The target was a DUF3859 domain-containing protein from Spongiibacter.

Target sequence, possibly a single domain of that protein: MNKINAITSFSLYLTLLTGVVGTSHAQVGELNVVHKTGIVAGSRCAEVEFDDSYPAPRDECLSIEVAEETHQLKGELGANFGVEYALSGLEDRCYTLSHVLLHPDMITPKGEKRRYYQREQKIGACQGGGDRYADVYSWYIEEPWELVTGDWTFKVLLDGEELVSETITVE

Starting minibinder sequence: MKELLERARKYALRAAMRKDAPSEMVILLVFKLKDGRYLVVLIVKNGRPIKLRYQVVTEEEAEAYKAKYPDDVVDMEA

The two are predicted to dock like this:
Amino acid sequence: MNKINAITSFSLYLTLLTGVVGTSHAQVGELNVVHKTGIVAGSRCAEVEFDDSYPAPRDECLSIEVAEETHQLKGELGANFGVEYALSGLEDRCYTLSHVLLHPDMITPKGEKRRYYQREQKIGACQGGGDRYADVYSWYIEEPWELVTGDWTFKVLLDGEELVSETITVE
Amino acid sequence: MKELLERARKYALRAAMRKDAPSEMVILLVFKLKDGRYLVVLIVKNGRPIKLRYQVVTEEEAEAYKAKYPDDVVDMEA
Repeated sequence: MNKINAITSFSLYLTLLTGVVGTSHAQVGELNVVHKTGIVAGSRCAEVEFDDSYPAPRDECLSIEVAEETHQLKGELGANFGVEYALSGLEDRCYTLSHVLLHPDMITPKGEKRRYYQREQKIGACQGGGDRYADVYSWYIEEPWELVTGDWTFKVLLDGEELVSETITVE
Repeated sequence: MKELLERARKYALRAAMRKDAPSEMVILLVFKLKDGRYLVVLIVKNGRPIKLRYQVVTEEEAEAYKAKYPDDVVDMEA
């Protein structure tokens, strides 16, 4: 019996059973997901001075992020709220990412009743992506008919698996 | 000029935050300036962050930009 080999294998099992590790090998193996929920705002990633007498292009980046973590807010025109998330540990393949929003009953100007919104997109290797993906899924209350109180649930699914589900109460 | 750039930034953020915004987004903003030149702002998003490229160009150069991004042009009031 090789005690060293048996002990090493057994120790890995014990570590996983104790649940200590952010070891991605056993429990989470495929993906790590982090997210924040709340009020969303834009900011600049870098400052750029612009000189309109100079023909060379200038580059700037903007970042969309949760600026204030909360699960409730007062409903008002211009409110922007939802989830910011980051995925890591993506395999070298294509994934279907779904953003789903379950919201209180809305009546459009044309009289249509709406209770959810959904879209899908491809991410990962098929889009030139690496092992990471990050985005924000939010709702910007732009029109008065969108201003409905109640529970708004933002979901992020990857290949049909729900990775994020967060509810914000709009009052 | 600073006002136009701020309008371009607000446009980019609003477009990216809309409920129907695609994860991959290209927008070419075109502002006609008083001196006959153009401010072009190319907005590109693939997840985060959003990239903006600003350039003051001639009318011929602005038309070249529009030809390169024909489905993504937004003519703005300067």

Every structure and every verdict on binding here came from prediction, and nothing was measured.

The first mutant changed the binder's proline 49 to glutamate and its aspartate 72 to serine. Pro49, in the third strand, had grazed the target's Cys45, Cys61 and Leu62, while Asp72 had no steady contact with the target. This mutant scored above the starting design and became the baseline. Glu49 only grazed Leu62 and Ser72 stayed clear, but the binder's neighbouring Arg48 gained a backbone hydrogen bond with the target's Ile64. Proline fits poorly in most strands, so removing it may have eased the pairing, though neither mutation was tested alone.

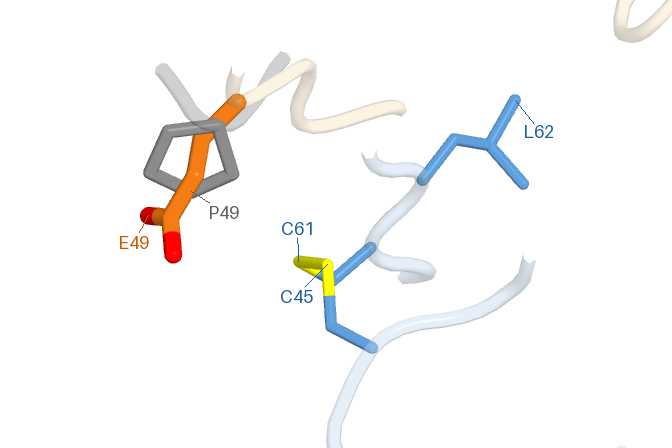
Proline 49 to glutamate beside Cys45, Cys61 and Leu62, with the old side chain gray, the new one orange and target residues blue, as in all the close-ups. Here and below, any dashes link polar atoms that lie close in one sampled model; the text counts only contacts that most of the models share.

Next came methionine 1 to valine, alanine 15 to phenylalanine and glutamate 49 to leucine. Met1 had rested against the binder's own Tyr54, Ala15 had no target partner, and Glu49 had brushed the target's Leu62. The result scored below the baseline. Val1 and Phe15 made no steady target contact, Leu49 skimmed the surface, and the binder's Tyr54 lost a hydrogen bond to the target's Glu60. The added hydrophobic groups apparently found little to bury against.

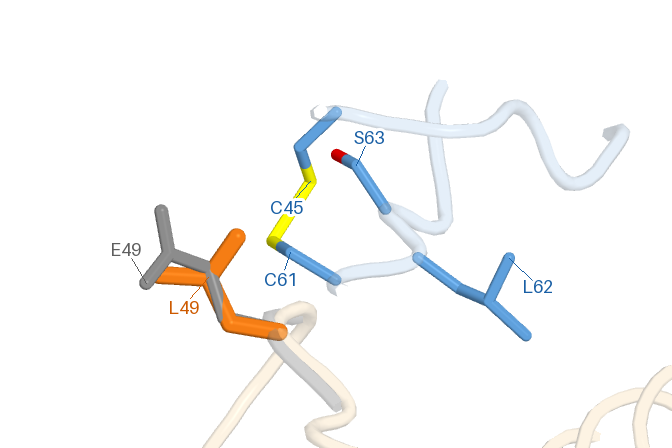
Glutamate 49 to leucine, with the target's Cys45, Cys61, Leu62 and Ser63.

Lysine 10 to arginine was then paired with glutamate 49 to arginine. Lys10 had been clear of the target, and Glu49 only just reached it at Leu62. The pair scored about level with the baseline and was not kept. Arg10 stayed clear and Arg49 made only glancing contacts, suggesting that a negative charge at 49 was dispensable.

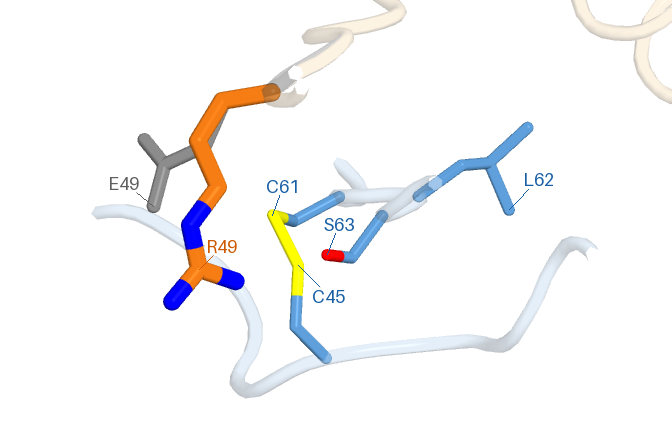
Glutamate 49 to arginine, near the target's Cys45, Cys61, Leu62 and Ser63.

In the binder's first strand, glutamate 24 to isoleucine replaced a residue that had lightly touched the target's Gln127. It scored above the baseline and took its place. Ile24 packed against Gln127, and the binder's Ser23 gained a backbone hydrogen bond to the target's Gln121. Isoleucine favors strand geometry and costs less to bury than a charge, so it probably settled this segment against the target.

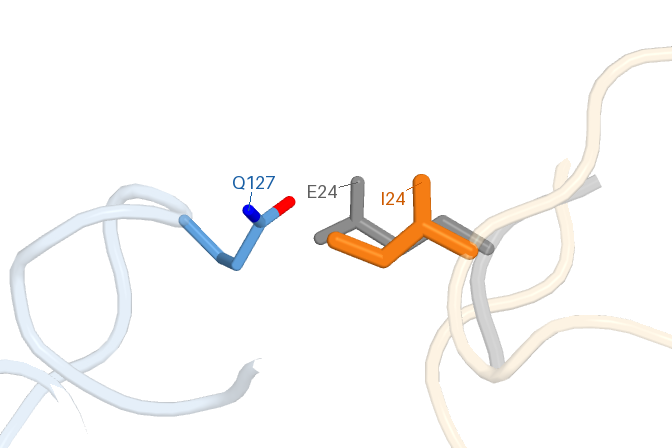
Glutamate 24 to isoleucine, beside the target's Gln127.

The following mutant combined isoleucine 24 to methionine, arginine 48 to glycine and isoleucine 50 to leucine. Ile24 had leaned on the target's Gln127, and Ile50 on its Leu62 and Ile64. Arg48, in a loop, had formed a salt bridge with the target's Glu84 and both packed and hydrogen-bonded against Ile64, Ala134 and Asp135. The combination scored below the baseline. Gly48 retained only backbone pairing with Ile64, Leu50 lost its hold on Ile64, and Met24 scarcely reached Gln127. Losing the arginine seemed the likeliest cost, but all three sites had given something up.

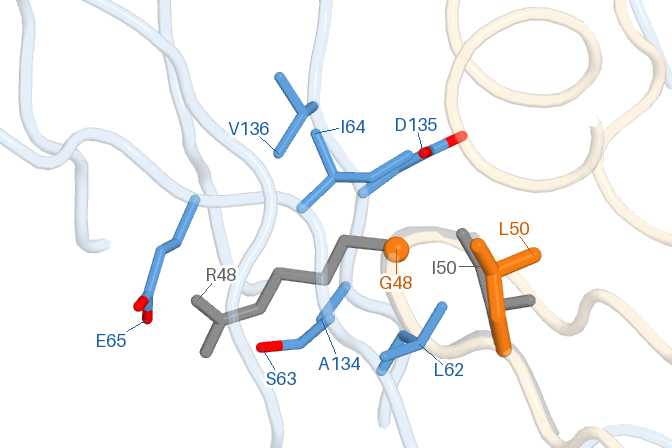
Arginine 48 to glycine and isoleucine 50 to leucine, with the target's Leu62 to Glu65 and Ala134 to Val136.

Another mutant carried leucine 13 to glutamate, leucine 39 to phenylalanine and arginine 48 to isoleucine. Leu13, on the first helix, had covered the target's Gly42 and Leu62, Leu39 had grazed its Phe50, and Arg48 had bridged to its Glu84. This one scored far below the baseline. Phe39 did pack against Phe50, but Glu13 hardly touched the target, and Ile48 kept the backbone pairing without the salt bridge. Putting a charge on a nonpolar patch and removing one from beside an acid could both have hurt.

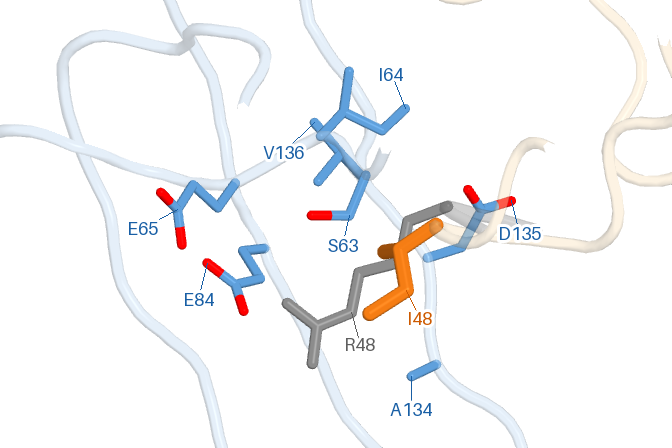
Arginine 48 to isoleucine, among target residues including Ile64, Glu84, Ala134 and Asp135.

Then came methionine 1 to valine, proline 22 to serine and isoleucine 50 to tyrosine. In this comparison Met1 had lain against the target's Phe50, Pro22 had brushed Arg119 and Gln121, and Ile50 had covered Leu62 and Ile64. Together they scored far below the baseline. Val1 lost contact, Ser22 still brushed the same residues, and Tyr50 traded Ile64 for Ser63. Despite new contacts elsewhere, the binder's Leu13 and Arg48 lost packing on the target's Leu62 and Glu84, so the bulky ring may have disturbed its neighbours.

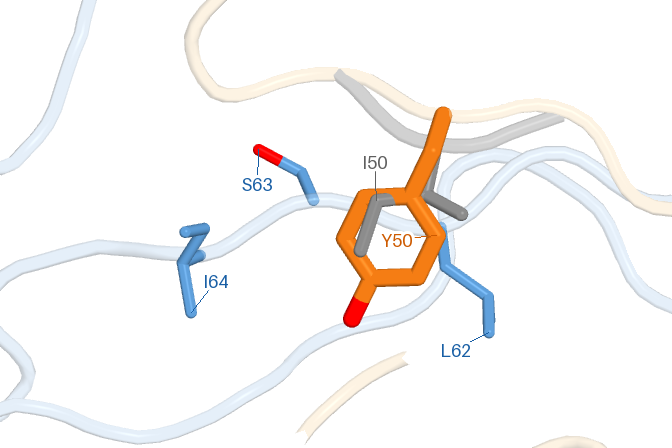
Isoleucine 50 to tyrosine, with the target's Leu62, Ser63 and Ile64.

Leucine 13 to glutamine, isoleucine 24 to serine and glutamine 55 to tryptophan were tried together. Leu13 had sat on the target's Gly42 and Leu62, Ile24 on Gln127, and Gln55 on Pro57, with a hydrogen bond to the backbone of Pro55. The mutant scored far below the baseline. Gln13 kept only Leu62, Ser24 let go of the target, and Trp55 kept the packing without the hydrogen bond. Making two nonpolar contact residues polar was a plausible cause.

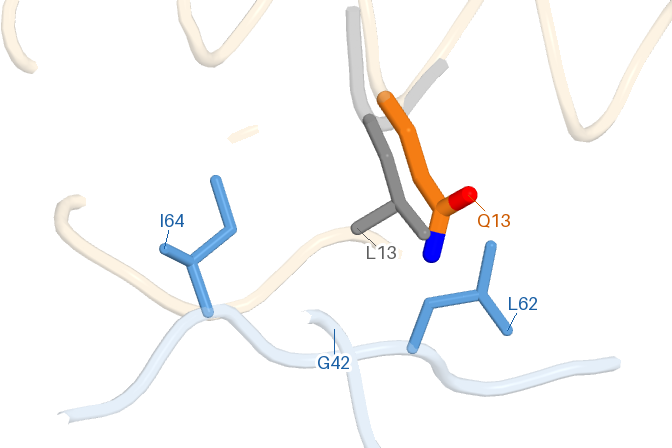
Leucine 13 to glutamine, near the target's Gly42, Leu62 and Ile64.

On the first helix, arginine 9 to glutamine was made alone. Arg9 had touched the target's Leu62 and formed a salt bridge with Glu60, while lying close to the like charge of the target's Arg44. It scored about the same as the baseline, which stayed. Gln9 hydrogen-bonded to Glu60 and still touched Leu62. Losing an attraction and a repulsion together may have roughly cancelled out.

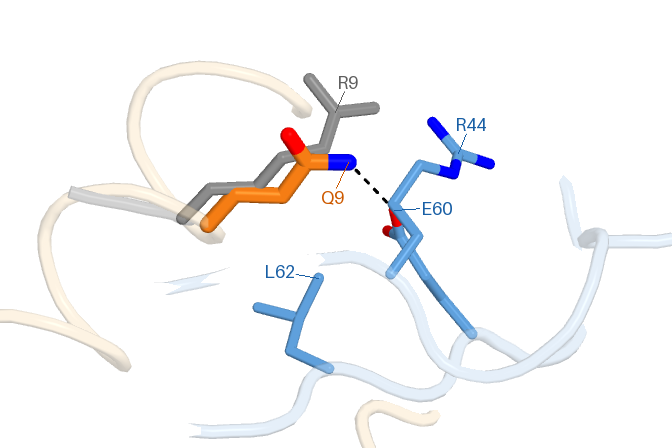
Arginine 9 to glutamine, with the target's Arg44, Glu60 and Leu62.

Isoleucine 50 to methionine altered the strand residue that paired with the target's Leu62 and lay against both Leu62 and Ile64. Scoring on a par with the baseline, it was set aside. Met50 lost Ile64 but kept its pairing and packing with Leu62, so a flexible nonpolar side chain appeared sufficient.

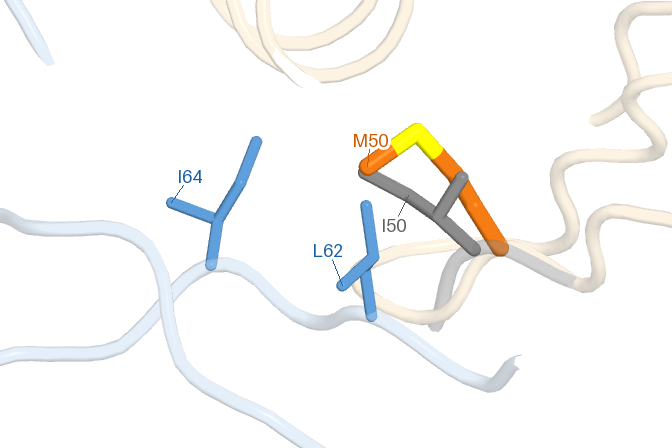
Isoleucine 50 to methionine, beside the target's Leu62 and Ile64.

Arginine 9 to glutamate came with arginine 48 to tyrosine. These arginines had formed salt bridges with the target's Glu60 and Glu84, respectively. The double mutant scored far below the baseline. Glu9 bridged to the target's Arg44 but now faced the like charge of Glu60. Tyr48 lost Glu84, Asp135 and the backbone pairing with Ala134. Position 9 had merely swapped one repulsion for another, which made position 48 the stronger suspect.

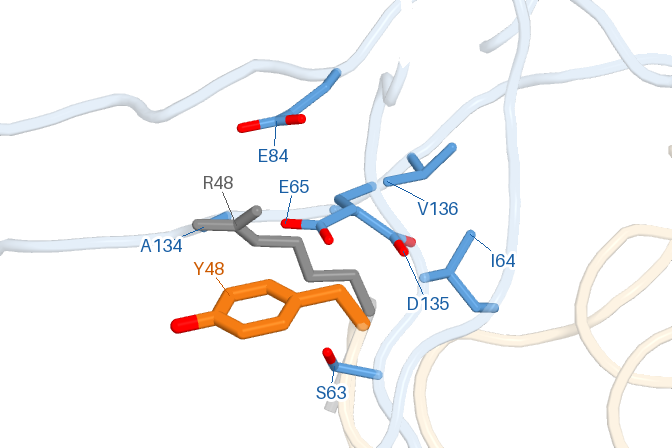
Arginine 48 to tyrosine, among target residues including Ile64, Glu84, Ala134 and Asp135.

Glutamine 55 to valine replaced the third-strand side chain that had touched the target's Pro57 and hydrogen-bonded to the backbone of Pro55. It scored neither clearly above nor below the baseline and was dropped. Val55 only grazed Pro57, suggesting that the glutamine's contacts contributed little.

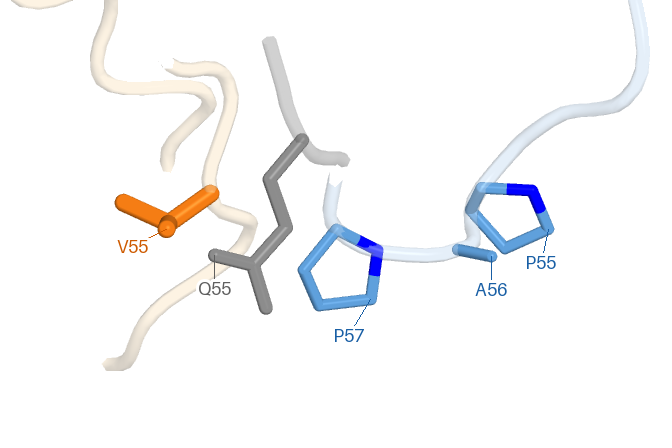
Glutamine 55 to valine, with the target's Pro55, Ala56 and Pro57.

Serine 23 to glutamine was next combined with glutamate 49 to arginine. Ser23 had nestled against the target's Gln121 and Tyr133, with a backbone hydrogen bond to Gln121, while Glu49 had brushed Cys61 and Leu62. The pair scored below the baseline. Arg49 met the target's Cys45, but Gln23 hardly touched its former partners. The binder's Ile24 also lost Gln127, and its Arg48 lost Ala134. Since Arg49 had been tolerated earlier, the longer side chain at 23 probably pushed this region away.

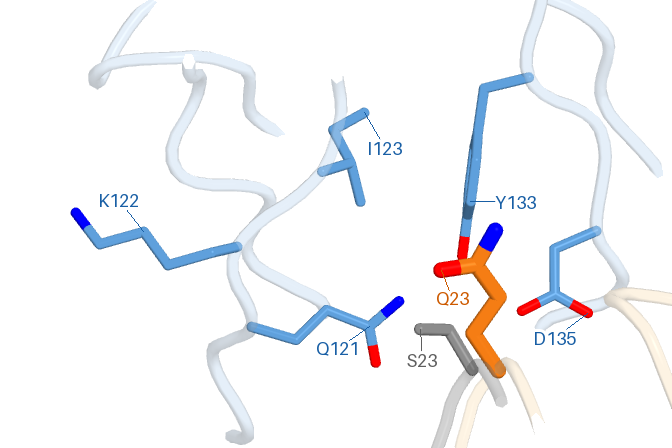
Serine 23 to glutamine, near target residues including Gln121, Tyr133 and Asp135.

Arginine 9 to valine returned to the helix position facing the target's Arg44, Glu60 and Leu62. This mutant scored below the baseline. Val9 touched only Leu62. Unlike glutamine, valine could not hydrogen-bond to Glu60, and its branching close to the backbone suits helices poorly, so either feature might have mattered.

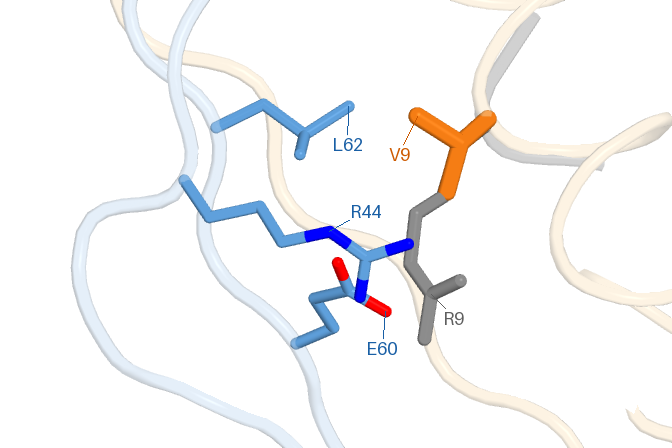
Arginine 9 to valine, with the target's Arg44, Glu60 and Leu62.

Arginine 9 to tryptophan placed a ring system at that same site, where the arginine had bridged to the target's Glu60. It scored far below the baseline. Trp9 packed against Arg44 and Leu62, and the binder's Glu6 gained a salt bridge to Arg44. However, the binder's Leu52 and Tyr54 lost packing on the target's Leu62 and Arg58. The ring probably crowded the site at the expense of the third strand.

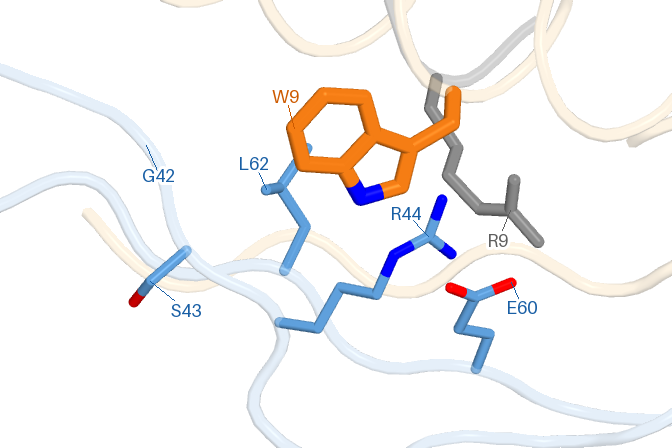
Arginine 9 to tryptophan, with the target's Gly42, Ser43, Arg44, Glu60 and Leu62.

Three mutations in the first helix followed: leucine 5 to methionine, arginine 7 to glutamate and arginine 9 to alanine. Leu5 had touched the target's Phe50, Arg7 had no target partner, and Arg9 had lain against Arg44, Glu60 and Leu62. The mutant scored above the baseline and replaced it. Met5 reached the target's Arg58 as well as Phe50, Glu7 stayed clear, and Ala9 only grazed the arginine's old partners. Alanine favors helices and removed the repulsion with Arg44 without crowding, which may have helped, though the credit could not be divided among the three.

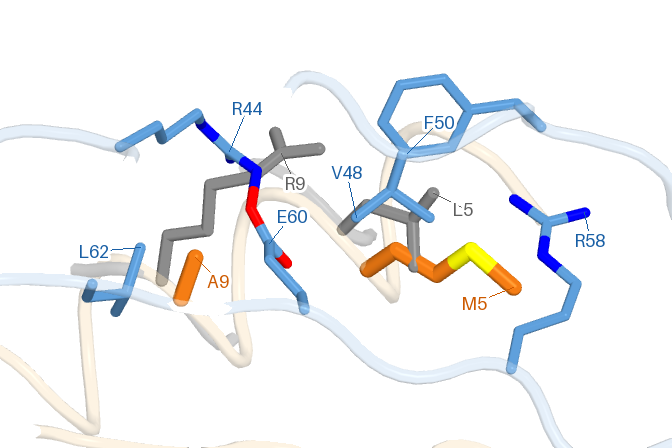
Arginine 9 to alanine and leucine 5 to methionine, with the target's Arg44, Val48, Phe50, Arg58, Glu60 and Leu62.

In the loop after that helix, arginine 18 to glycine changed a residue that had formed a salt bridge with the target's Glu142. It scored about even with the baseline and was not adopted. Gly18 and the binder's Lys19 made backbone hydrogen bonds to the target's Ser138, while the binder's Arg48 lost some contact with Glu84 and Asp135. The gains and losses apparently balanced.

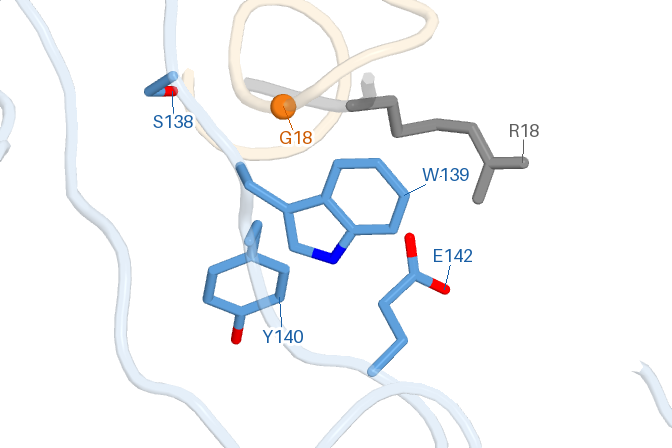
Arginine 18 to glycine, near the target's Ser138, Trp139, Tyr140 and Glu142.

Asparagine 46 to tyrosine changed a second-strand residue that had skimmed the target's Tyr133 and Ala134. The mutant scored much like the baseline, which was retained. Tyr46 packed against the target's Gly129 and Tyr133, but the binder's Lys19 lost a backbone hydrogen bond to the target's Tyr117, perhaps offsetting the added contact.

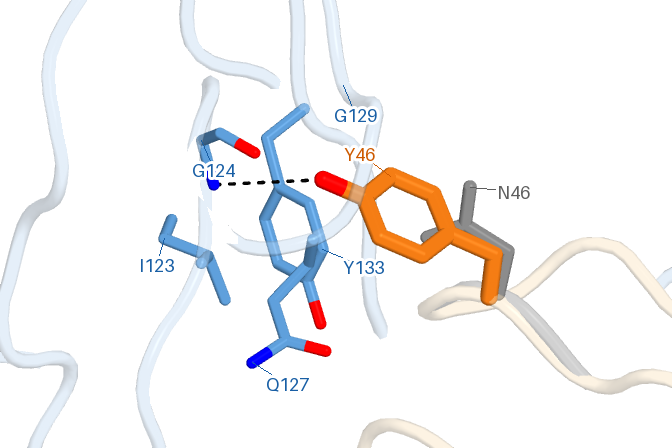
Asparagine 46 to tyrosine, with the target's Ile123, Gly124, Gln127, Gly129 and Tyr133.

The best design overall therefore carried Met5, Glu7, Ala9, Ile24, Glu49 and Ser72. It scored far above the starting design, and its interface was predicted with confidence.

Final sequence: MKELMEEAAKYALRAAMRKDAPSIMVILLVFKLKDGRYLVVLIVKNGREIKLRYQVVTEEEAEAYKAKYPDSVVDMEA

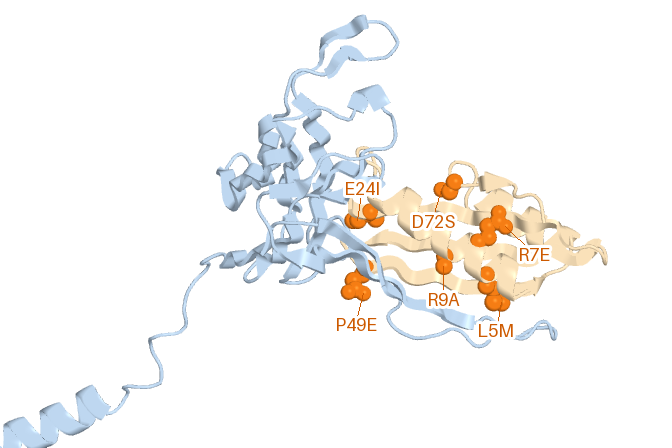
The whole final complex, with the target pale blue, the binder pale orange and the side chains that differ from the start as orange spheres.

The predictions favored a binder whose third strand paired with the target's, through backbone hydrogen bonds from binder positions 50, 52 and 54 to Leu62, Glu60 and Arg58. Around that pairing, they favored nonpolar side chains at 13, 50 and 52 to cover the target's Leu62, with isoleucine or methionine serving at 50. Arginine was preferred at 48, reaching the target's Glu84 and lying against Ala134 and Asp135. Every mutant that replaced it scored lower, although each carried other mutations too.

Toward the edges, the predictions favored a small residue at binder position 23 and isoleucine at 24, against the target's Gln121 and Gln127. The best design also had methionine at 5 beside the target's Phe50, and alanine at 9, where glutamine had been tolerated too. Its Lys19, Lys45 and Arg53 formed salt bridges with the target's Glu146, Asp135 and Asp59, but these were never varied. Positions 18, 46 and 55 each accepted a substitution with little effect.

The clearest things to avoid were tryptophan or valine at binder position 9. Less certainly, because they came with other mutations, the predictions also disfavored polar residues at 13, proline at 49, tyrosine at 50 and a long side chain at 23.